Side-chain replacements in a minibinder against the bS1A S1 motif domain

The target is the S1 motif domain of small ribosomal subunit protein bS1A from Synechocystis sp.

Target sequence: AQVVVGSVRGIKPYGAFIDIGGVSGLLHISEISHDHIDTPHSVFNVNDEIKVMIIDLDAERGRISLSTK

Starting binder: MSPRFARVSKRALYLQMRIMDIIDEIPPRERRRLQRLMSRLDAKFYAVPAGDLRAYREIERILERAERLAARLEREVARARARRAGSR

Computed backbone of the complex, before any changes:
């Protein structure tokens, strides 16, 4: 699996959007931590630089799924 | 995490990404309309206690409405992009 550094662009109750070199990836709340978290706001701030793993590519829709677990 | 929550939350996350792709290319009135729907959606996610069936139905209702609007606006943006690419 490919690991890249991305920048947090936005945070929602259900996940976060991470800029990974000019494209955006999706970090679903279930992929943030092995521990339970109530909200991604408790873990990330906008503009944080974080290491993320690419766990899925949906080429048809152009979606990149990420994980920080 | 319940399977229903996982499904609706993933739908919501994908929808937000779709909106971000087009938000700067749609008329301001439509932008505000999408933003209001997404704000309502976010508020429902923050208010969902585990197992609140009514909250899930409302989330799904808002998602369906926002997805239909986003799909229409995406088609309009695609047509506008095509006109720009073919405009000579």
């Amino acid at each position: 699996a490919q690991v890249v550094v991305g920048s947090v662009r936005g945070i929602k109750p259900y996940g976060a959007f991470i800029d990974i070199g000019g494209v955006s990836g999706l970090l679903h709340i279930s992929e943030i931590s092995h521990d339970h978290i109530d909200t991604p706001h408790s873990v990330f701030n906008v503009n944080d630089e974080i290491k993320v793993m690419i766990i899925d590519l949906d080429a048809e829709r152009g979606r990149i799924s990420l994980s920080t677990k | 995490m319940s399977p229903r929550f996982a499904r609706v939350s993933k739908r919501a996350l994908y929808l937000q990404m779709r909106i971000m792709d087009i938000i700067d290319e749609i008329p301001p009135r439509e932008r505000r309309r999408l933003q209001r729907l997404m704000s309502r959606l976010d508020a429902k996610f923050y208010a969902v206690p585990a197992g609140d069936l009514r909250a899930y139905r409302e989330i799904e209702r808002i998602l369906e409405r926002a997805e239909r609007l986003a799909a229409r606006l995406e088609r309009e943006v695609a047509r506008a992009r095509a006109r720009r690419a073919g405009s000579r």

All structures and outcomes here are computed rather than measured, so any verdict on binding is a prediction from a modelled interface.

1. The first mutant combines R18→V in binder helix 1 with D42→I in helix 2. R18 has no lasting target contact, while D42 lies against target K12 and P13, forms a salt bridge with K12 and hydrogen-bonds to target Y14. The mutant ranks far worse than the starting design, which remains the current lead. No reliable bound pose emerges. Losing the aspartate's polar bonds is the likelier cause, though R18→V may contribute.

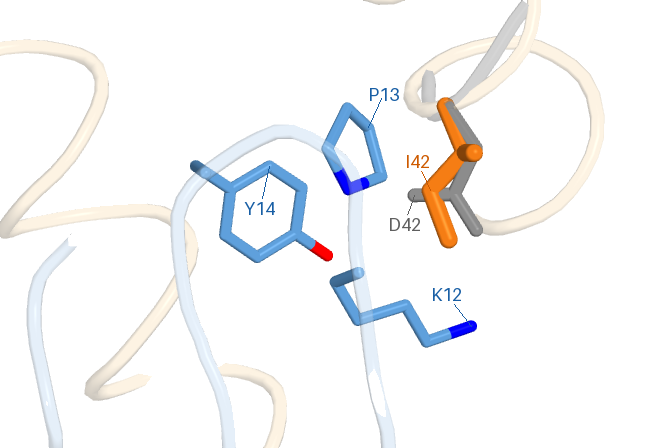
D42→I overlaid on the earlier pose, with the old side chain gray, the new one orange and target K12, P13 and Y14 blue. The close-ups each come from a single predicted structure, whose polar contacts are dashed; the discussion ignores those that don't recur across predictions.

2. L13→Q and M17→E both change helix 1. Binder L13 nestles among target Y14, G15, F17, L26 and H28, and M17 touches target F17, S24 and L26. The pair underperforms in silico and is dropped. Its placement is uncertain, but an amide and a carboxylate would probably be costly to strip of water on this largely nonpolar patch.

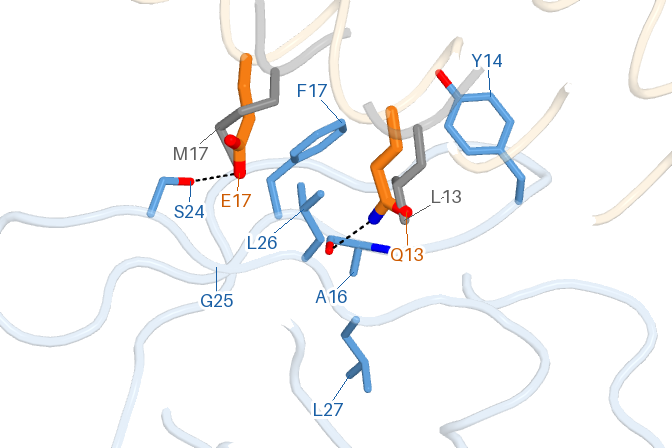
L13→Q and M17→E, with target residues including Y14, F17, S24 and L26.

3. L13→I alters the same central leucine, and F45→V replaces a helix 2 ring that rests on target P13 and Y14. Together they are predicted to be severely damaging and are not kept. The binder finds no well-defined position. Isoleucine branches closer to the backbone and valine covers less surface than phenylalanine, so either could spoil the fit despite being hydrophobic.

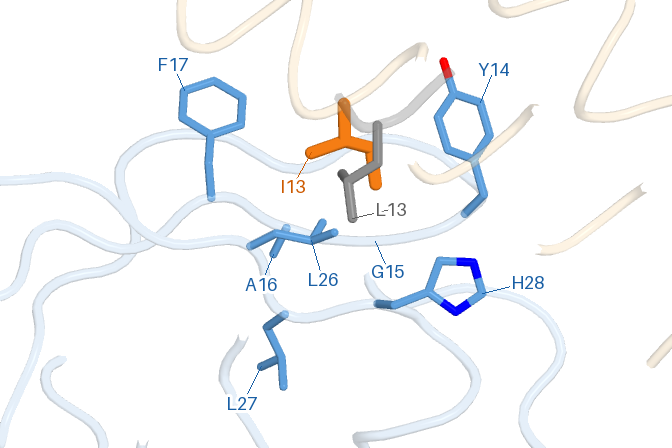
L13→I amid target residues including Y14, F17, L26 and H28.

4. A12→M lengthens a helix 1 side chain that sits against target Y14. This replacement alone ranks far worse, so alanine stays. There is no dependable pose to inspect, but the helix plausibly approaches the tyrosine too closely to accommodate methionine comfortably.

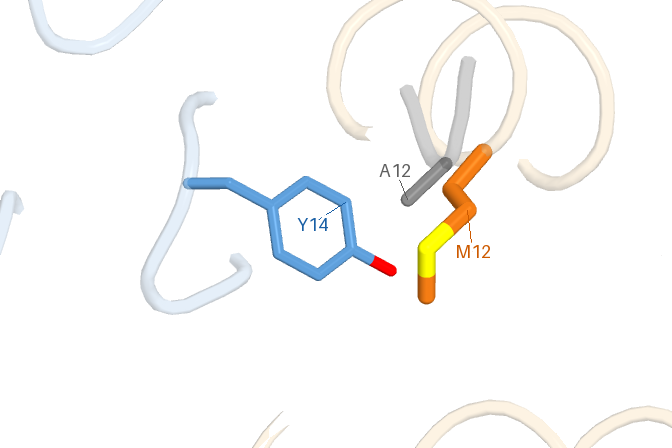
A12→M beside target Y14.

5. L13→V shortens the leucine that reaches target Y14, G15, F17, L26 and H28. The mutant underperforms the current lead in silico and is set aside. Its docking is unresolved. Valine has less reach and is less at home in a helix, which suggests that nonpolar character alone is not enough here.

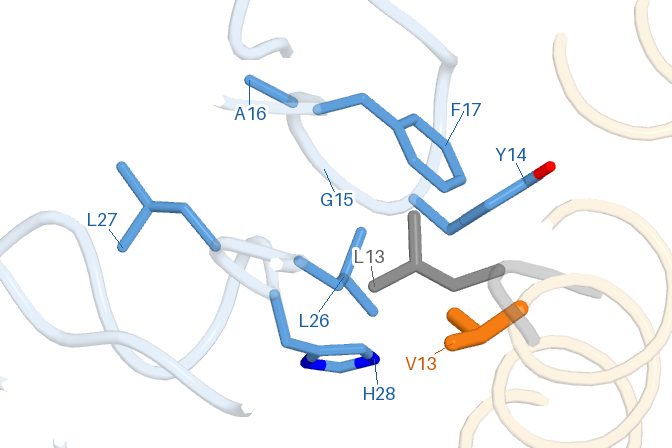
L13→V with the surrounding target residues, including Y14, F17, L26 and H28.

6. Y14→D replaces the binder's own Y14, a helix 1 residue that only grazes target L26 and R63. It is predicted to be tolerated, ranking about level, and the current lead keeps its tyrosine. The aspartate forms a salt bridge with target R63. An exposed ion pair competes with water, which may be why it brings no net gain.

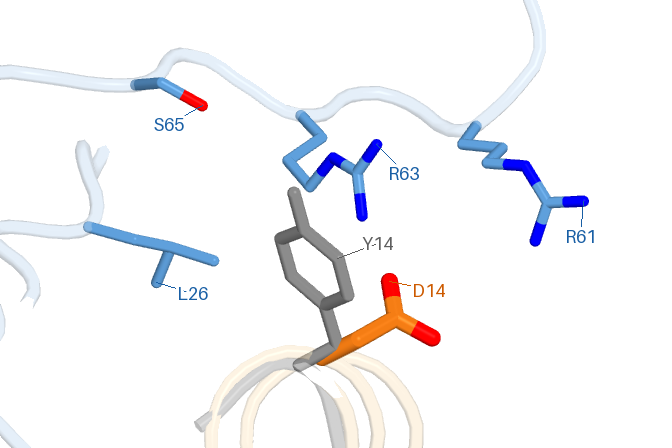
Binder Y14→D near target L26, R61, R63 and S65.

7. L13→Y puts an aromatic ring where leucine meets target Y14, G15, F17, L26 and H28. It ranks worse, and leucine is retained. The tyrosine still touches target F17 and L26 and reaches R63, but gives up Y14, G15 and H28. Binder M17 also loses target L26, and binder D42 loses its hydrogen bond to target Y14. The larger ring seems to disturb the seating of both helices.

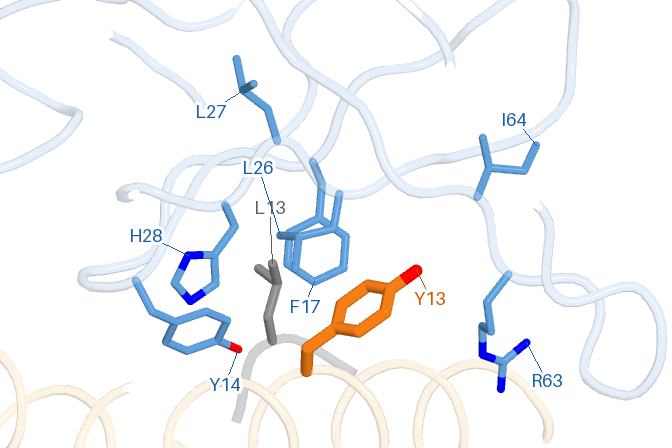
L13→Y with target residues including Y14, F17, L26, H28 and R63.

8. K10→R and Q16→A come together in helix 1, where K10 leans on target H28 and Q16 on target K12 and F17. The mutant outperforms the starting design in silico and becomes the current lead. R10 keeps the H28 contact and adds a hydrogen bond to target S30, while A16 still touches both of the glutamine's partners. Binder S9 no longer packs against target H28. The extra hydrogen bond or the compact, helix-favoring alanine could explain the gain, and their effects cannot be separated.

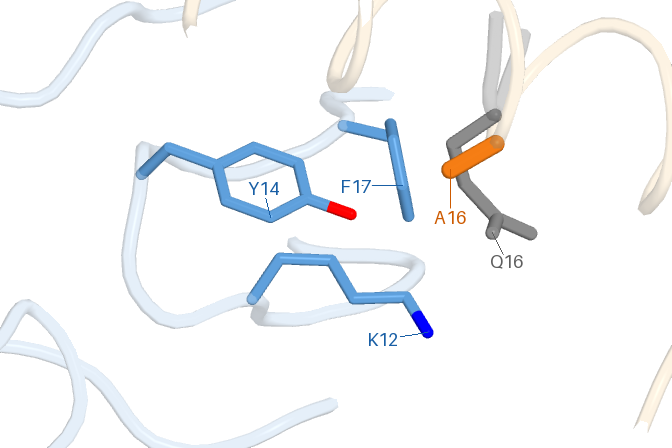
Q16→A facing target K12, Y14 and F17.

9. R10→V is paired with M20→I, further along helix 1. In the current lead, R10 contacts target H28 and hydrogen-bonds to S30, and M20 touches target R9 and F17. The combination is predicted to be damaging and is discarded. V10 retains target H28 without the S30 bond, and I20 retains target R9 without F17. Both branched side chains probably lack the reach of those they replace.

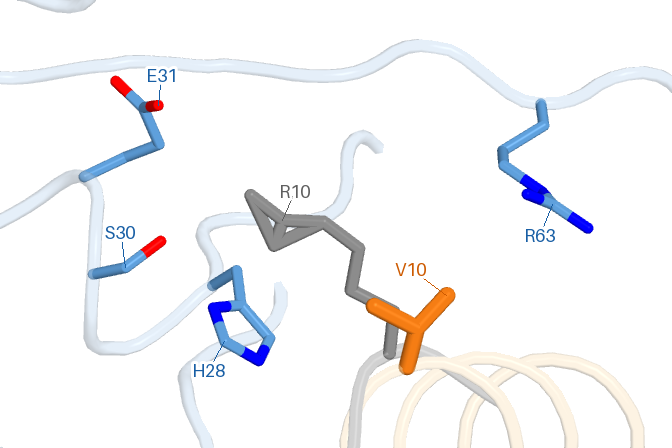
R10→V near target H28, S30, E31 and R63.

10. A12→K changes the alanine against target Y14, while M17→G removes the side chain lying on target F17, S24 and L26. This mutant ranks far worse, leaving the current lead in place. No trustworthy complex is obtained. Lysine may crowd the target tyrosine, as suspected for methionine, and glycine may loosen helix 1.

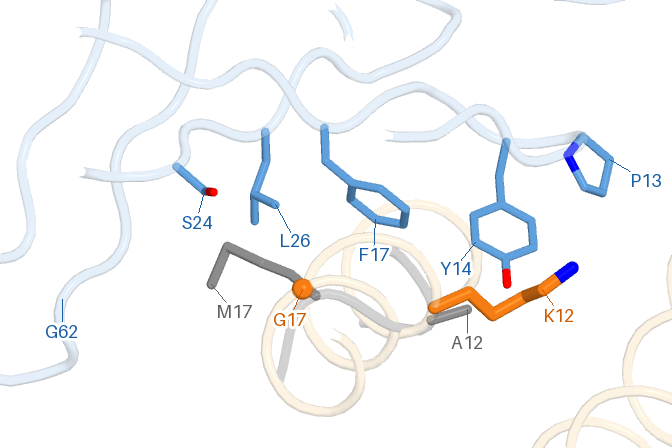
M17→G and A12→K overlaid on the earlier pose, with target residues including Y14, F17, S24 and L26.

11. R29→G removes a helix 2 side chain with no persistent target contact. The ranking is essentially unchanged, and the replacement is not carried forward. G29 likewise makes no regular contact, though binder S9 regains its packing against target H28. Position 29 appears to matter little to the interface.

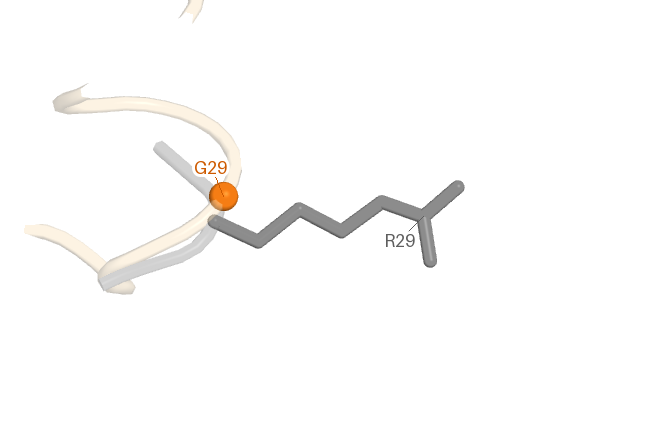
R29→G, with no target residue near enough to be drawn.

12. S9→W introduces a large ring in helix 1, where serine touches target Y14 and hydrogen-bonds to target H28. It underperforms heavily in silico, so serine stays. The bound arrangement is uncertain. Tryptophan removes the hydroxyl and probably cannot fit the space between the two target rings.

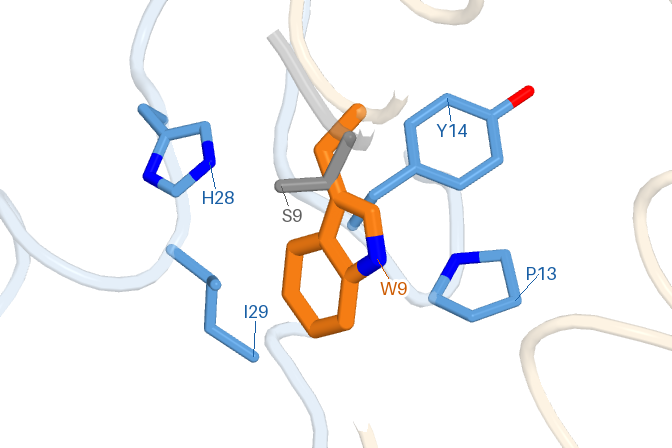
S9→W beside target P13, Y14, H28 and I29.

13. M17→A trims the methionine that contacts target F17, S24 and L26. The replacement is predicted to be advantageous and joins R10 and A16 in the current lead. A17 touches only target L26, but binder D21 gains a salt bridge with target R63, and binder S9 again packs against target H28. A smaller side chain may let helix 1 settle more favorably, so that contacts gained elsewhere outweigh those lost locally.

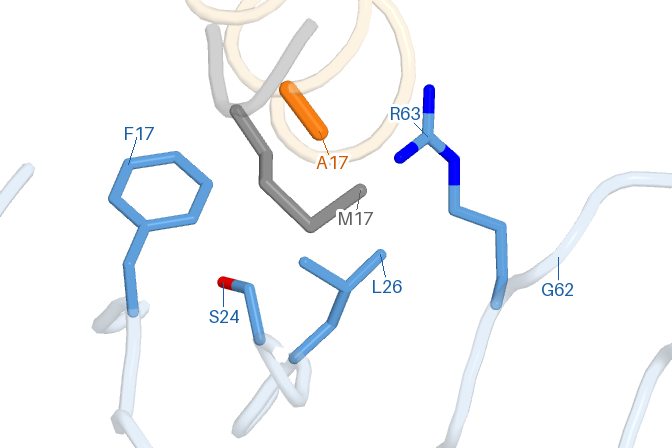
M17→A with target F17, S24, L26, G62 and R63.

14. A12→M is now tried in the current lead, where A12 still rests on target Y14. The mutant ranks far worse and is dropped. This time a pose is available: M12 touches target Y14, and binder A17 gains target F17. These contacts do not explain the result, although the repeated outcome supports keeping position 12 small.

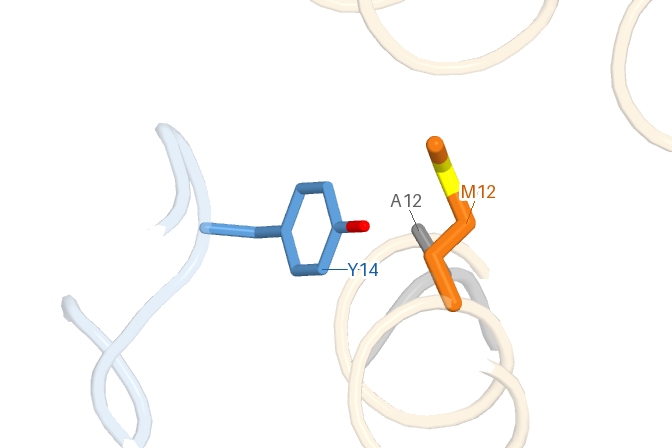
A12→M next to target Y14.

15. I19→V and M20→K change neighbors in helix 1. I19 has no stable target contact, and M20 now touches only target F17. The mutant ranks better, and both replacements enter the current lead. V19 stays off the interface, K20 keeps the F17 contact, and binder A16 gains target Y14. Lysine's hydrocarbon stem can cover a ring while its charged tip stays solvated, but a subtle shift caused by V19 could also be responsible.

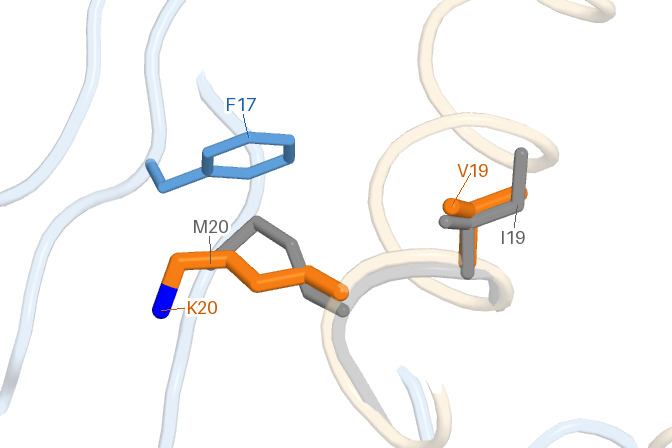
M20→K and I19→V, shown with target F17.

16. A16→L enlarges the alanine against target Y14 and F17, and K20→Q neutralizes the lysine on target F17. The pair is predicted to be strongly damaging and is not adopted. Both positions keep their partners, and L16 adds target K12. Binder S9 picks up target Y14, while binder D42 shifts its packing from target Y14 to K12. Leucine may crowd the region where D42 binds, or the lost charge may matter. Added contacts evidently need not improve a prediction.

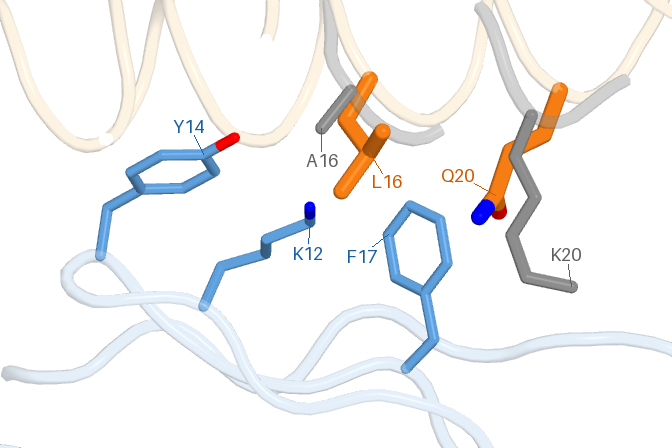
A16→L and K20→Q with target K12, Y14 and F17.

17. L41→I and D42→L are adjacent in helix 2. L41 only brushes target Y14, whereas D42 forms a salt bridge with target K12, touches P13 and Y14, and hydrogen-bonds to that tyrosine. The mutant underperforms by a wide margin in silico and is set aside, with no settled pose. As in the first mutant, a nonpolar residue at 42 cannot make the aspartate's polar bonds. That is the likely cause, although neither mutant isolates it.

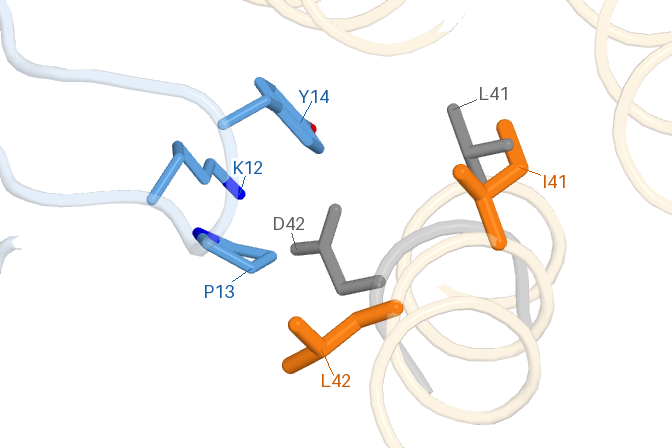
D42→L and L41→I overlaid on the earlier pose, near target K12, P13 and Y14.

18. S9→D and A17→E add carboxylates to helix 1. S9 lies against target H28 and hydrogen-bonds to it, and A17 touches target L26. The result ranks far worse, and the current lead stands. The binder cannot be placed reliably. Glutamate would bring bulk and charge against a leucine, and aspartate may be hard to bury where the neutral serine fits.

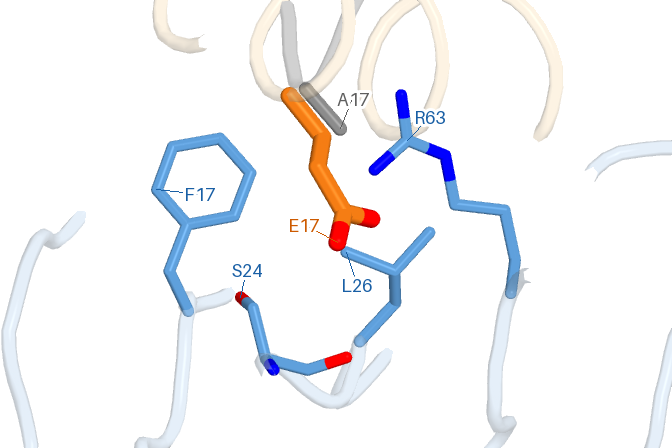
A17→E overlaid on the earlier pose, with target F17, S24, L26 and R63.

19. L13→G removes the side chain spanning target Y14, G15, F17, L26 and H28, while A17→M restores methionine where alanine touches target L26. The pair is predicted to be highly damaging and is discarded. G13 only skims target Y14, F17 and L26, while M17 spreads over target F17, S24, G25 and L26. Among other shifts, binder R10 loses a backbone hydrogen bond to target H28, and binder A16 loses target Y14. Glycine probably leaves a central gap, and methionine has already ranked below alanine at 17.

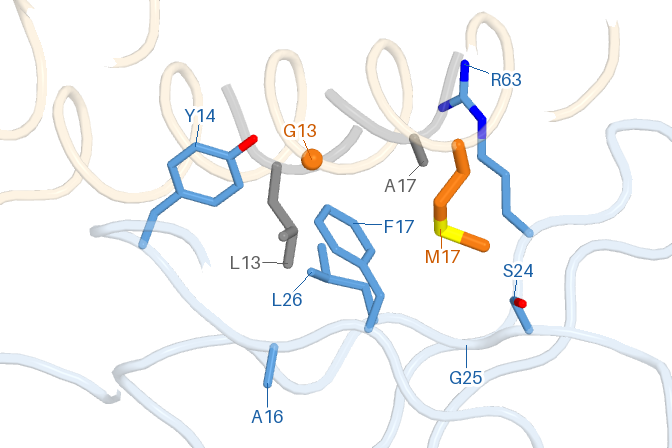
L13→G and A17→M with target residues including Y14, F17, S24, G25 and L26.

The best design overall is mutant 15, which carries K10→R, Q16→A, M17→A, I19→V and M20→K. It ranks far better than the starting design, and its interface is predicted with confidence.

Final binder: MSPRFARVSRRALYLAARVKDIIDEIPPRERRRLQRLMSRLDAKFYAVPAGDLRAYREIERILERAERLAARLEREVARARARRAGSR

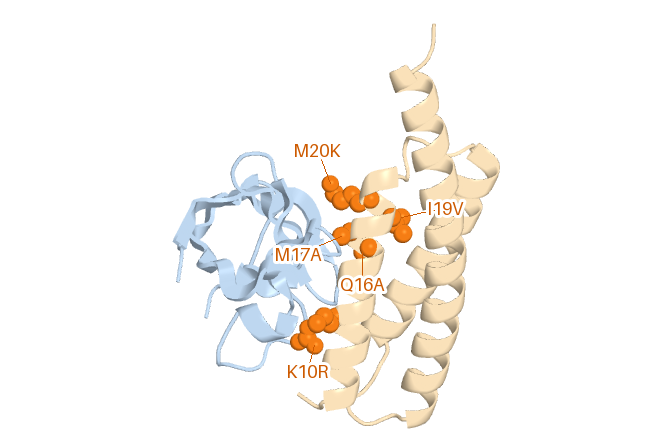
The whole final complex, with the target pale blue, the binder pale orange and the side chains that differ from the start as orange spheres.

The predictions favor a helix lying close against target Y14, F17, L26 and H28, with binder L13 at its center. Leucine outranks both valine and tyrosine there in single replacements. Around it they favor small residues: alanine at binder positions 12, 16 and 17, and serine at 9 to hydrogen-bond with target H28. The evidence is direct for 9, 12 and 17, while 16 changes only in pairs.

At the edges, the favored design has long basic side chains, R10 on target H28 and K20 on target F17, though neither is tested alone. Binder D21 pairs with target R63. On helix 2, the models support keeping D42 for its bonds to target K12 and Y14, along with the aromatic F45 on target P13 and Y14. Binder Y46 contacts target P13 and H41 but is never varied.

The predictions argue against adding bulk at binder positions 9, 12, 16 or 17 and against reshaping L13. Judging from paired replacements, they also disfavor charge on the central nonpolar patch and a hydrophobic residue in place of D42.